Designing a minibinder against a Cellvibrio 2TM effector protein

A phenylalanine near the target's N-terminus presents its aromatic ring at one end of a long, mostly helical binding site. The target is the SMODS and SLOG-associating 2TM effector domain-containing protein of Cellvibrio.

Target sequence: MTNKELKFVASLKRSLKINVYVYAVVAITALCNSYFQFMPELNTVYSLALGIVFCFVSLSNYLGDTQLHKCSEIIDGLINKDPELIKRLNEIKEGKVKI

Starting binder sequence: SLFEKMLRIFYRMKVKQQKRYVSMFKRIVSSLKLPNPEEAEKLRQLLKKAQKSLKKIERKLKNGGSLFEIFMQMMIYHQQMMQFSQVLKKVYNN

Folding the sequences together gives this model.
Amino acid sequence: MTNKELKFVASLKRSLKINVYVYAVVAITALCNSYFQFMPELNTVYSLALGIVFCFVSLSNYLGDTQLHKCSEIIDGLINKDPELIKRLNEIKEGKVKI
Amino acid sequence: SLFEKMLRIFYRMKVKQQKRYVSMFKRIVSSLKLPNPEEAEKLRQLLKKAQKSLKKIERKLKNGGSLFEIFMQMMIYHQQMMQFSQVLKKVYNN
């Protein structure tokens, strides 16, 4: 494995945690859209349907990213089976190796 | 609407991020020297399918495709990555 690949593995879990924050913002936006659409007298059914679809967008992406988190755990496990890769990964985390 | 524009921006960022992840997983699968070549090939094919799905979403975003079509293709992508995760778990347990 290259050092770029090892750095990616080291940072993936953090990147996925940041994504959870993004999905929360999308979900809040969808709830605000549903609420404002309930206040107007016009076309209430379309407003509710749009709100539900946008909430499903947020939920779907959150659940999809759990699969990527599982992949990162498994790849970490595979790296831990190889002592040379563990050594190189620790050197990257400590900043001893430039990419 | 403003919310539609925000969701399109979200999907553009998501697709860009996910393309990078799939590309790196392809490199990692090739670099790990997996003992079972059948499982390694299955992992590569799933990532290739996932990459094609992300390119399809990117084209729909560029061409002004409906948010519903983009959502459905994103779900197909997530299913492909779920299958990838399941095969990868089998490889780890062996």

The 94-residue binder meets the target mainly through helices 1 and 3. Binding effects are inferred from predicted complexes, so structures and outcomes alike are computed, not measured. Each round makes substitutions in the current lead, the best binder so far, and they are carried forward only where stated.

1. Leu7Asp/Phe10Met/Leu67Phe comes out behind in the prediction. On helix 1, Asp7 puts a charge against target Phe54, where leucine lay, and Met10 keeps target Val22 and Tyr23 but loses Asn61. Phe67 on helix 3 newly reaches target Val53 and Val57, apparently too little to compensate.

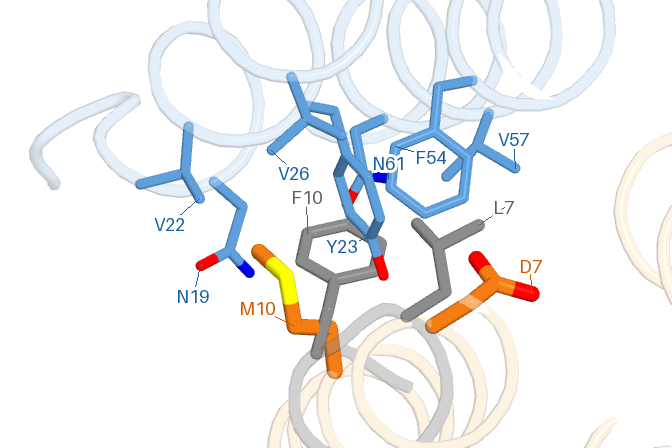
Phe10Met and Leu7Asp near target Tyr23, Phe54 and Asn61, with old side chains gray, new ones orange and target residues blue. Here and below, any dashes link polar atoms that lie close in one sampled model; the description keeps to bonds found in a majority of the models.

2. With Met82Ala, predicted affinity is far lower. Met82 on helix 3 rests against target Gln67, and the variant cannot be placed reliably on the target. Alanine is probably too short to supply that packing.

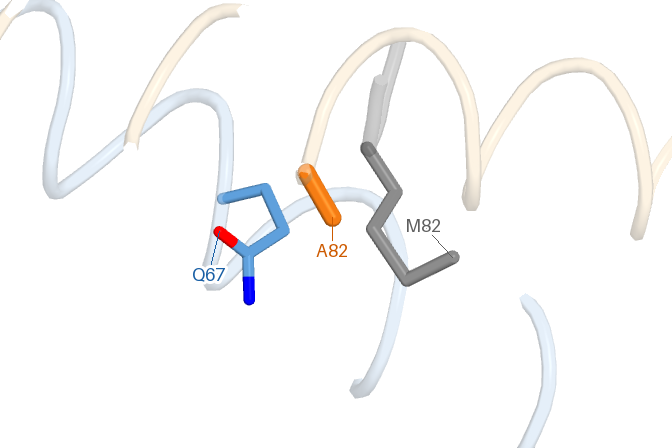
Met82Ala beside target Gln67.

3. Leu88Arg makes the modelled interface deteriorate sharply. Leu88 on helix 3 covers target Cys71, Ile74 and Ile75, whereas arginine yields no dependable complex. This hydrophobic patch probably cannot accommodate a charge.

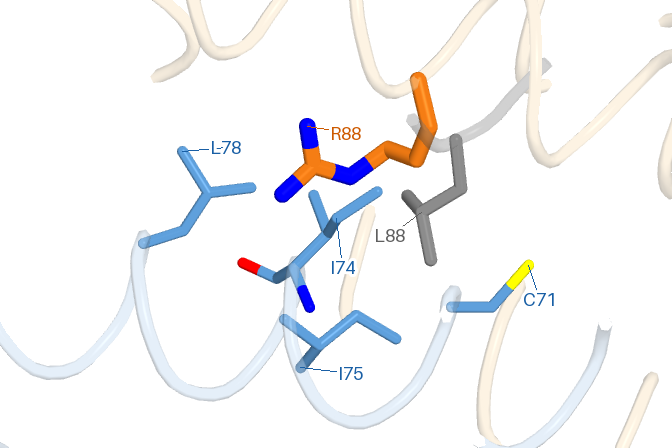
Leu88Arg with target Cys71, Ile74, Ile75 and Leu78.

4. Leu32Gln lowers predicted affinity. Leu32, in the loop after helix 1, touches target Met1. Glutamine finds no lasting partner, and binder Ile28 also loses that methionine, suggesting that a nonpolar loop residue holds this end in place.

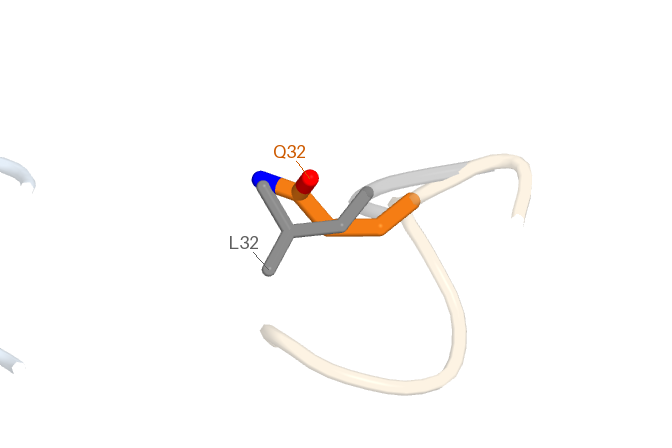
Leu32Gln, with the old binder superimposed on the new pose.

5. Lys14Arg/Ser31Ala/Phe71Lys leaves predicted affinity about unchanged. Arg14 preserves the salt bridge to target Asp65 while switching its hydrogen bond from target Tyr23 to Asn61. Ala31 gives up a hydrogen bond to target Glu5, and Lys71 abandons target Phe56, Val57 and Ser60. New hydrogen bonds from binder Gln18 and Ser85 may offset these losses. The current lead stays.

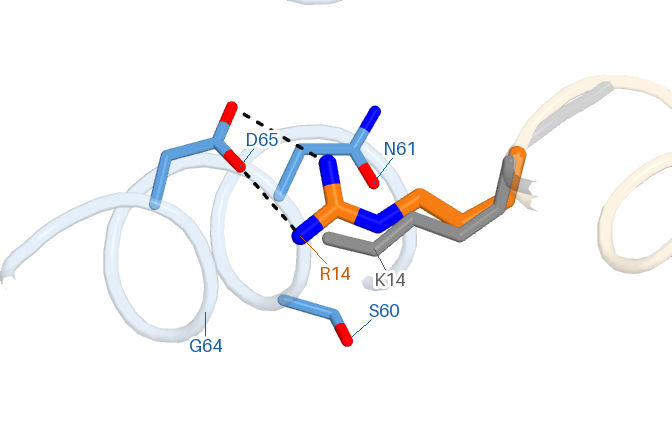
Lys14Arg near target Asn61 and Asp65, with the old binder overlaid on the new pose.

6. Phe25Met/Phe84Gln/Tyr92Thr falls far behind in the prediction. In the current lead, Phe25 contacts target Leu12, Leu68, Cys71 and Ile75, Phe84 meets target Cys71, and Tyr92 lies along target Ile74 and Leu78. Without these rings no convincing complex emerges, although no single substitution can be blamed.

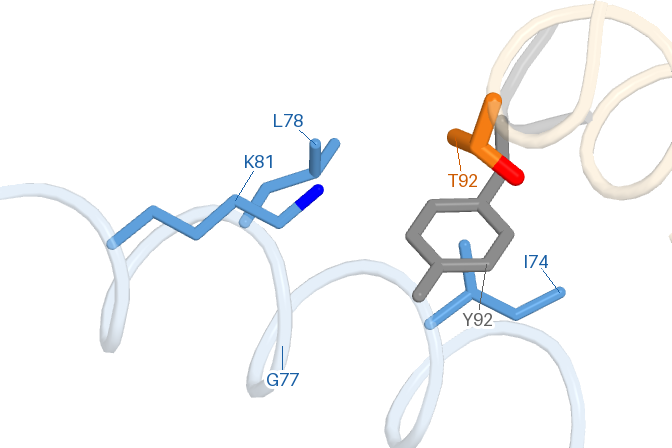
Tyr92Thr with target Ile74, Gly77, Leu78 and Lys81.

7. With Arg20Tyr, the modelled interface improves. Arg20 on helix 1 has no consistent partner, but tyrosine packs against target Phe8, and neighbouring binder Tyr21 gains target Leu16. Pairing aromatic rings plausibly buries more nonpolar surface. This variant becomes the current lead.

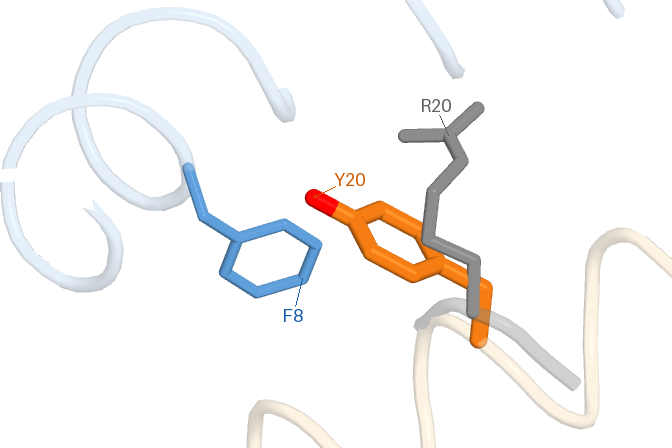
Arg20Tyr beside target Phe8.

8. Phe10Tyr gives much lower predicted affinity. Tyrosine keeps target Val57 and Asn61, hydrogen-bonding to the latter, but leaves target Tyr23. Binder Lys14 also loses its hydrogen bond to that residue, and binder Leu7 loses target Phe54. Accommodating the hydroxyl seems to disturb the surrounding fit.

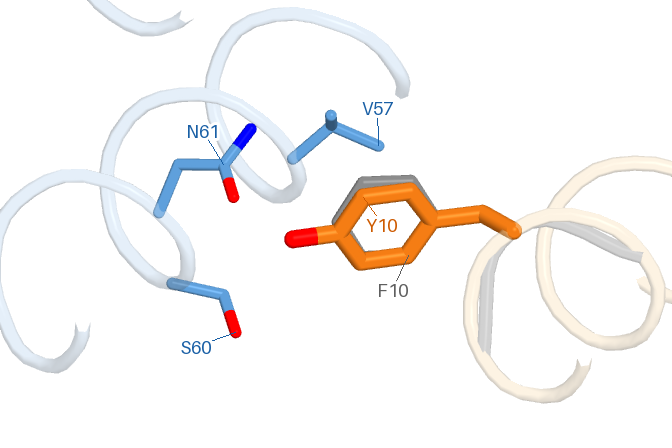
Phe10Tyr near target Val57, Ser60 and Asn61, with the old binder overlaid on the new pose.

9. With Lys14Arg/Ile28Val/His78Lys, the modelled interface deteriorates greatly. Arg14 retains the salt bridge to target Asp65 but not the hydrogen bond to target Tyr23. Val28 falls short of target Phe8, and Lys78 on helix 3 keeps target Gly64 while losing Asn61. These losses may add up.

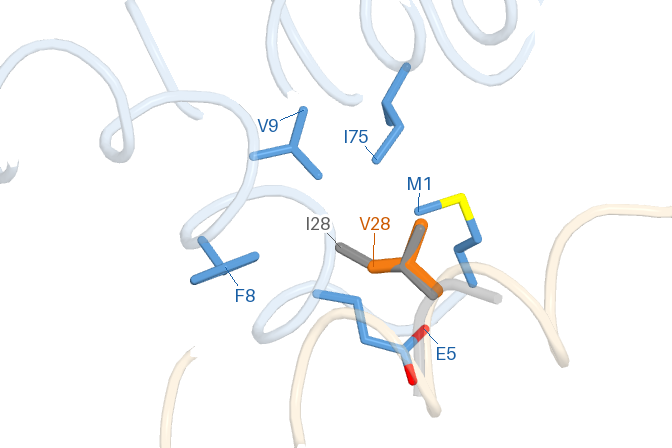
Ile28Val with target Met1, Glu5, Phe8 and Ile75.

10. Met6Phe/Phe25Ile/Leu32Phe comes out ahead in the prediction and becomes the current lead. Unlike the methionine, Phe6 engages target Val26 and Phe54, while Phe32 extends the loop's reach from target Met1 to Leu78 and Leu85. Ile25 keeps only target Phe8 among its predecessor's partners. Added packing at both ends may outweigh that loss, but the individual contributions are unresolved.

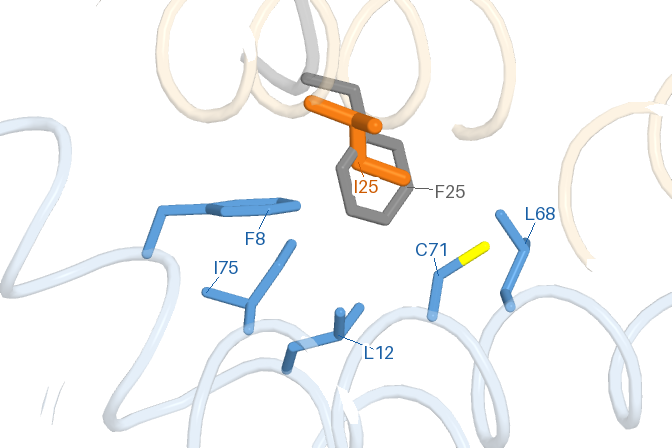
Phe25Ile among target Phe8, Leu12, Leu68, Cys71 and Ile75.

11. After Phe3Arg/Lys14Phe/Met82His, predicted affinity is far lower. Arg3 trades packing on target Phe54 for a salt bridge to target Glu41, and His82 adds a hydrogen bond to target Gln67. Phe14 cannot form lysine's polar links to target Tyr23 and Asp65, a likely part of the cost.

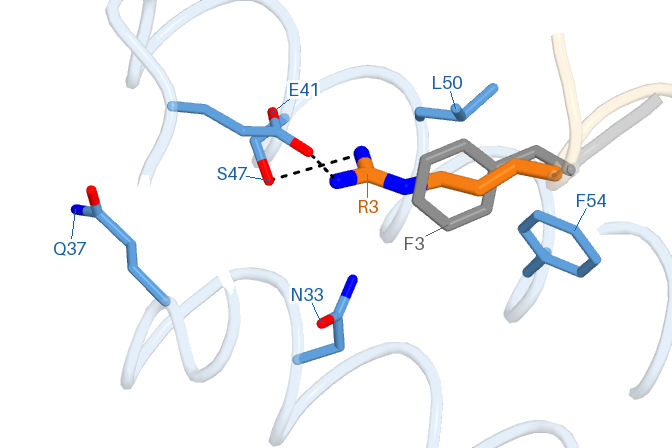
Phe3Arg near target Glu41, Leu50 and Phe54.

12. Phe6Glu/Met75Trp/Leu88Lys finishes far behind in the prediction. Glu6 loses target Val26 and Phe54, and Lys88 loses target Cys71 and Ile74. Binder position 75 only grazes the target with either side chain. As in round 3, charges appear poorly suited to hydrophobic patches.

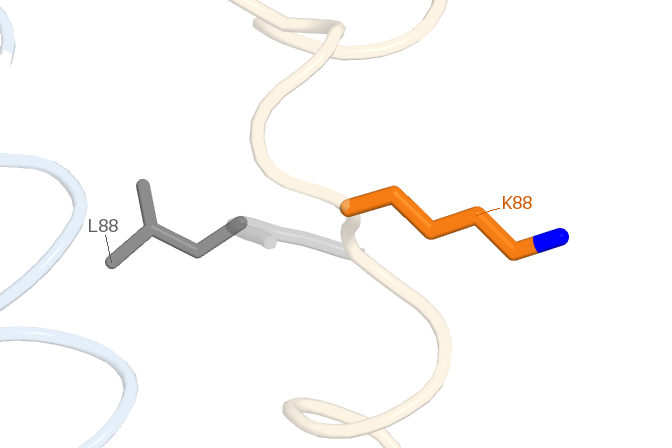
Leu88Lys, with the old binder superimposed on the new pose.

13. Phe10Gly/Tyr20Ala/Ser85Asn causes the modelled interface to deteriorate severely. Gly10 surrenders the ring's packing on target Tyr23, Val57 and Asn61, and Ala20 no longer reaches target Phe8. Asn85 on helix 3 adds a hydrogen bond to the backbone of target Gln67 and touches target Cys71, seemingly a poor exchange for the missing rings.

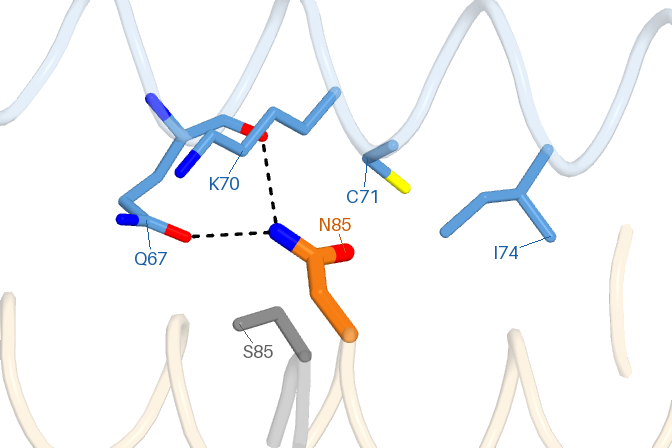
Ser85Asn with target Gln67, Lys70, Cys71 and Ile74.

14. Ile28Val comes out roughly level in the prediction, and the current lead stays. Valine keeps target Glu5 and Ile75 and exchanges target Met1 and Phe8 for Val9. This tolerance suggests that valine alone does not explain round 9, although the lead has since changed.

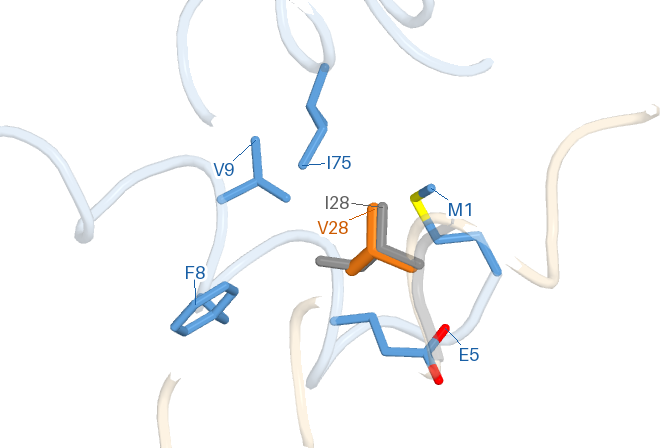
Ile28Val among target Met1, Glu5, Phe8, Val9 and Ile75.

15. With Gln17Thr/Met24Tyr/Ile28Tyr, predicted affinity is much lower. In the current lead, Gln17 hydrogen-bonds to target Asn19, while Met24 and Ile28 fit against target Glu5 and Phe8. The tyrosines may crowd this region, but the variant's placement is too uncertain to show a cause.

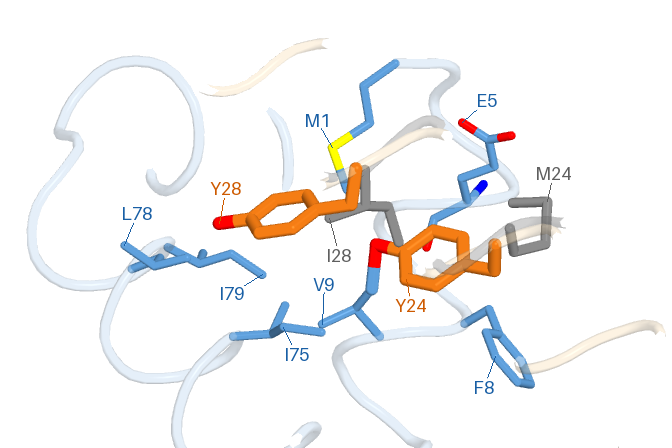
Ile28Tyr and Met24Tyr near target Met1, Glu5, Phe8 and Ile75.

16. Tyr11Trp/Tyr21Ile/Met24Gln lands far behind in the prediction. Trp11 turns a marginal contact into packing and a hydrogen bond with target Ser60. Ile21 retains target Phe8, Leu12 and Leu68, while Gln24 loses target Lys4 and Glu5. The binder shifts, pulling its Phe3 off target Leu50 and Phe54, so the cost may be spread along helix 1.

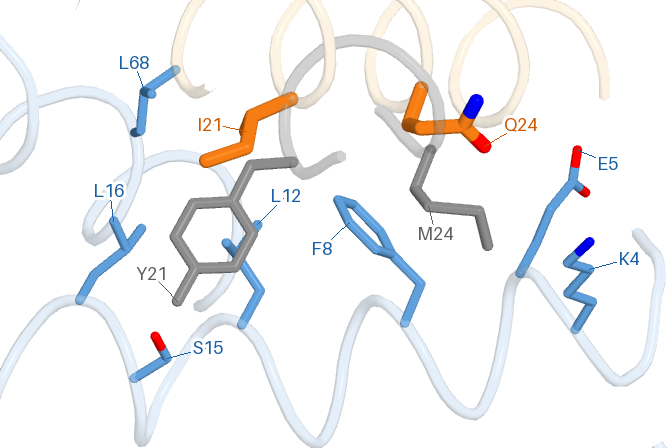
Tyr21Ile and Met24Gln with target Lys4, Glu5, Phe8, Leu12 and Leu68.

The best design overall is that of round 10, which carries Met6Phe/Arg20Tyr/Phe25Ile/Leu32Phe. It comes out far ahead of the starting binder in the prediction, with a confidently modelled interface.

Final binder sequence: SLFEKFLRIFYRMKVKQQKYYVSMIKRIVSSFKLPNPEEAEKLRQLLKKAQKSLKKIERKLKNGGSLFEIFMQMMIYHQQMMQFSQVLKKVYNN

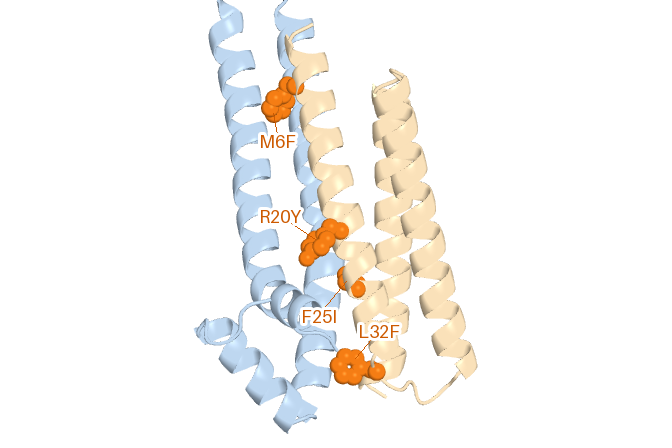
The final complex, with the target pale blue, the binder pale orange and side chains that differ from the start as orange spheres.

The predictions favor a long hydrophobic face with a polar centre. At one end, binder phenylalanines 3, 6 and 10, together with Leu7, cover the surface around target Tyr23, Val26, Phe54 and Val57. Farther along, target Phe8 is well served by an aromatic residue at binder position 20, alongside Tyr21, Met24 and a branched aliphatic residue at 28. At the other end, binder Phe32, Leu88 and Tyr92 supply nonpolar bulk around target Met1, Ile74 and Leu78. In the centre, the models favor a positive residue at binder position 14, facing target Asp65, and methionine's reach at 82, against target Gln67.

The predictions disfavor charges at binder position 88 and probably at 6 and 7, glutamine at 32, alanine at 82, and even an added hydroxyl on Phe10. Extra bulk at 24 and 28 is also suspect. In these models, new hydrogen bonds seldom make up for lost hydrophobic packing.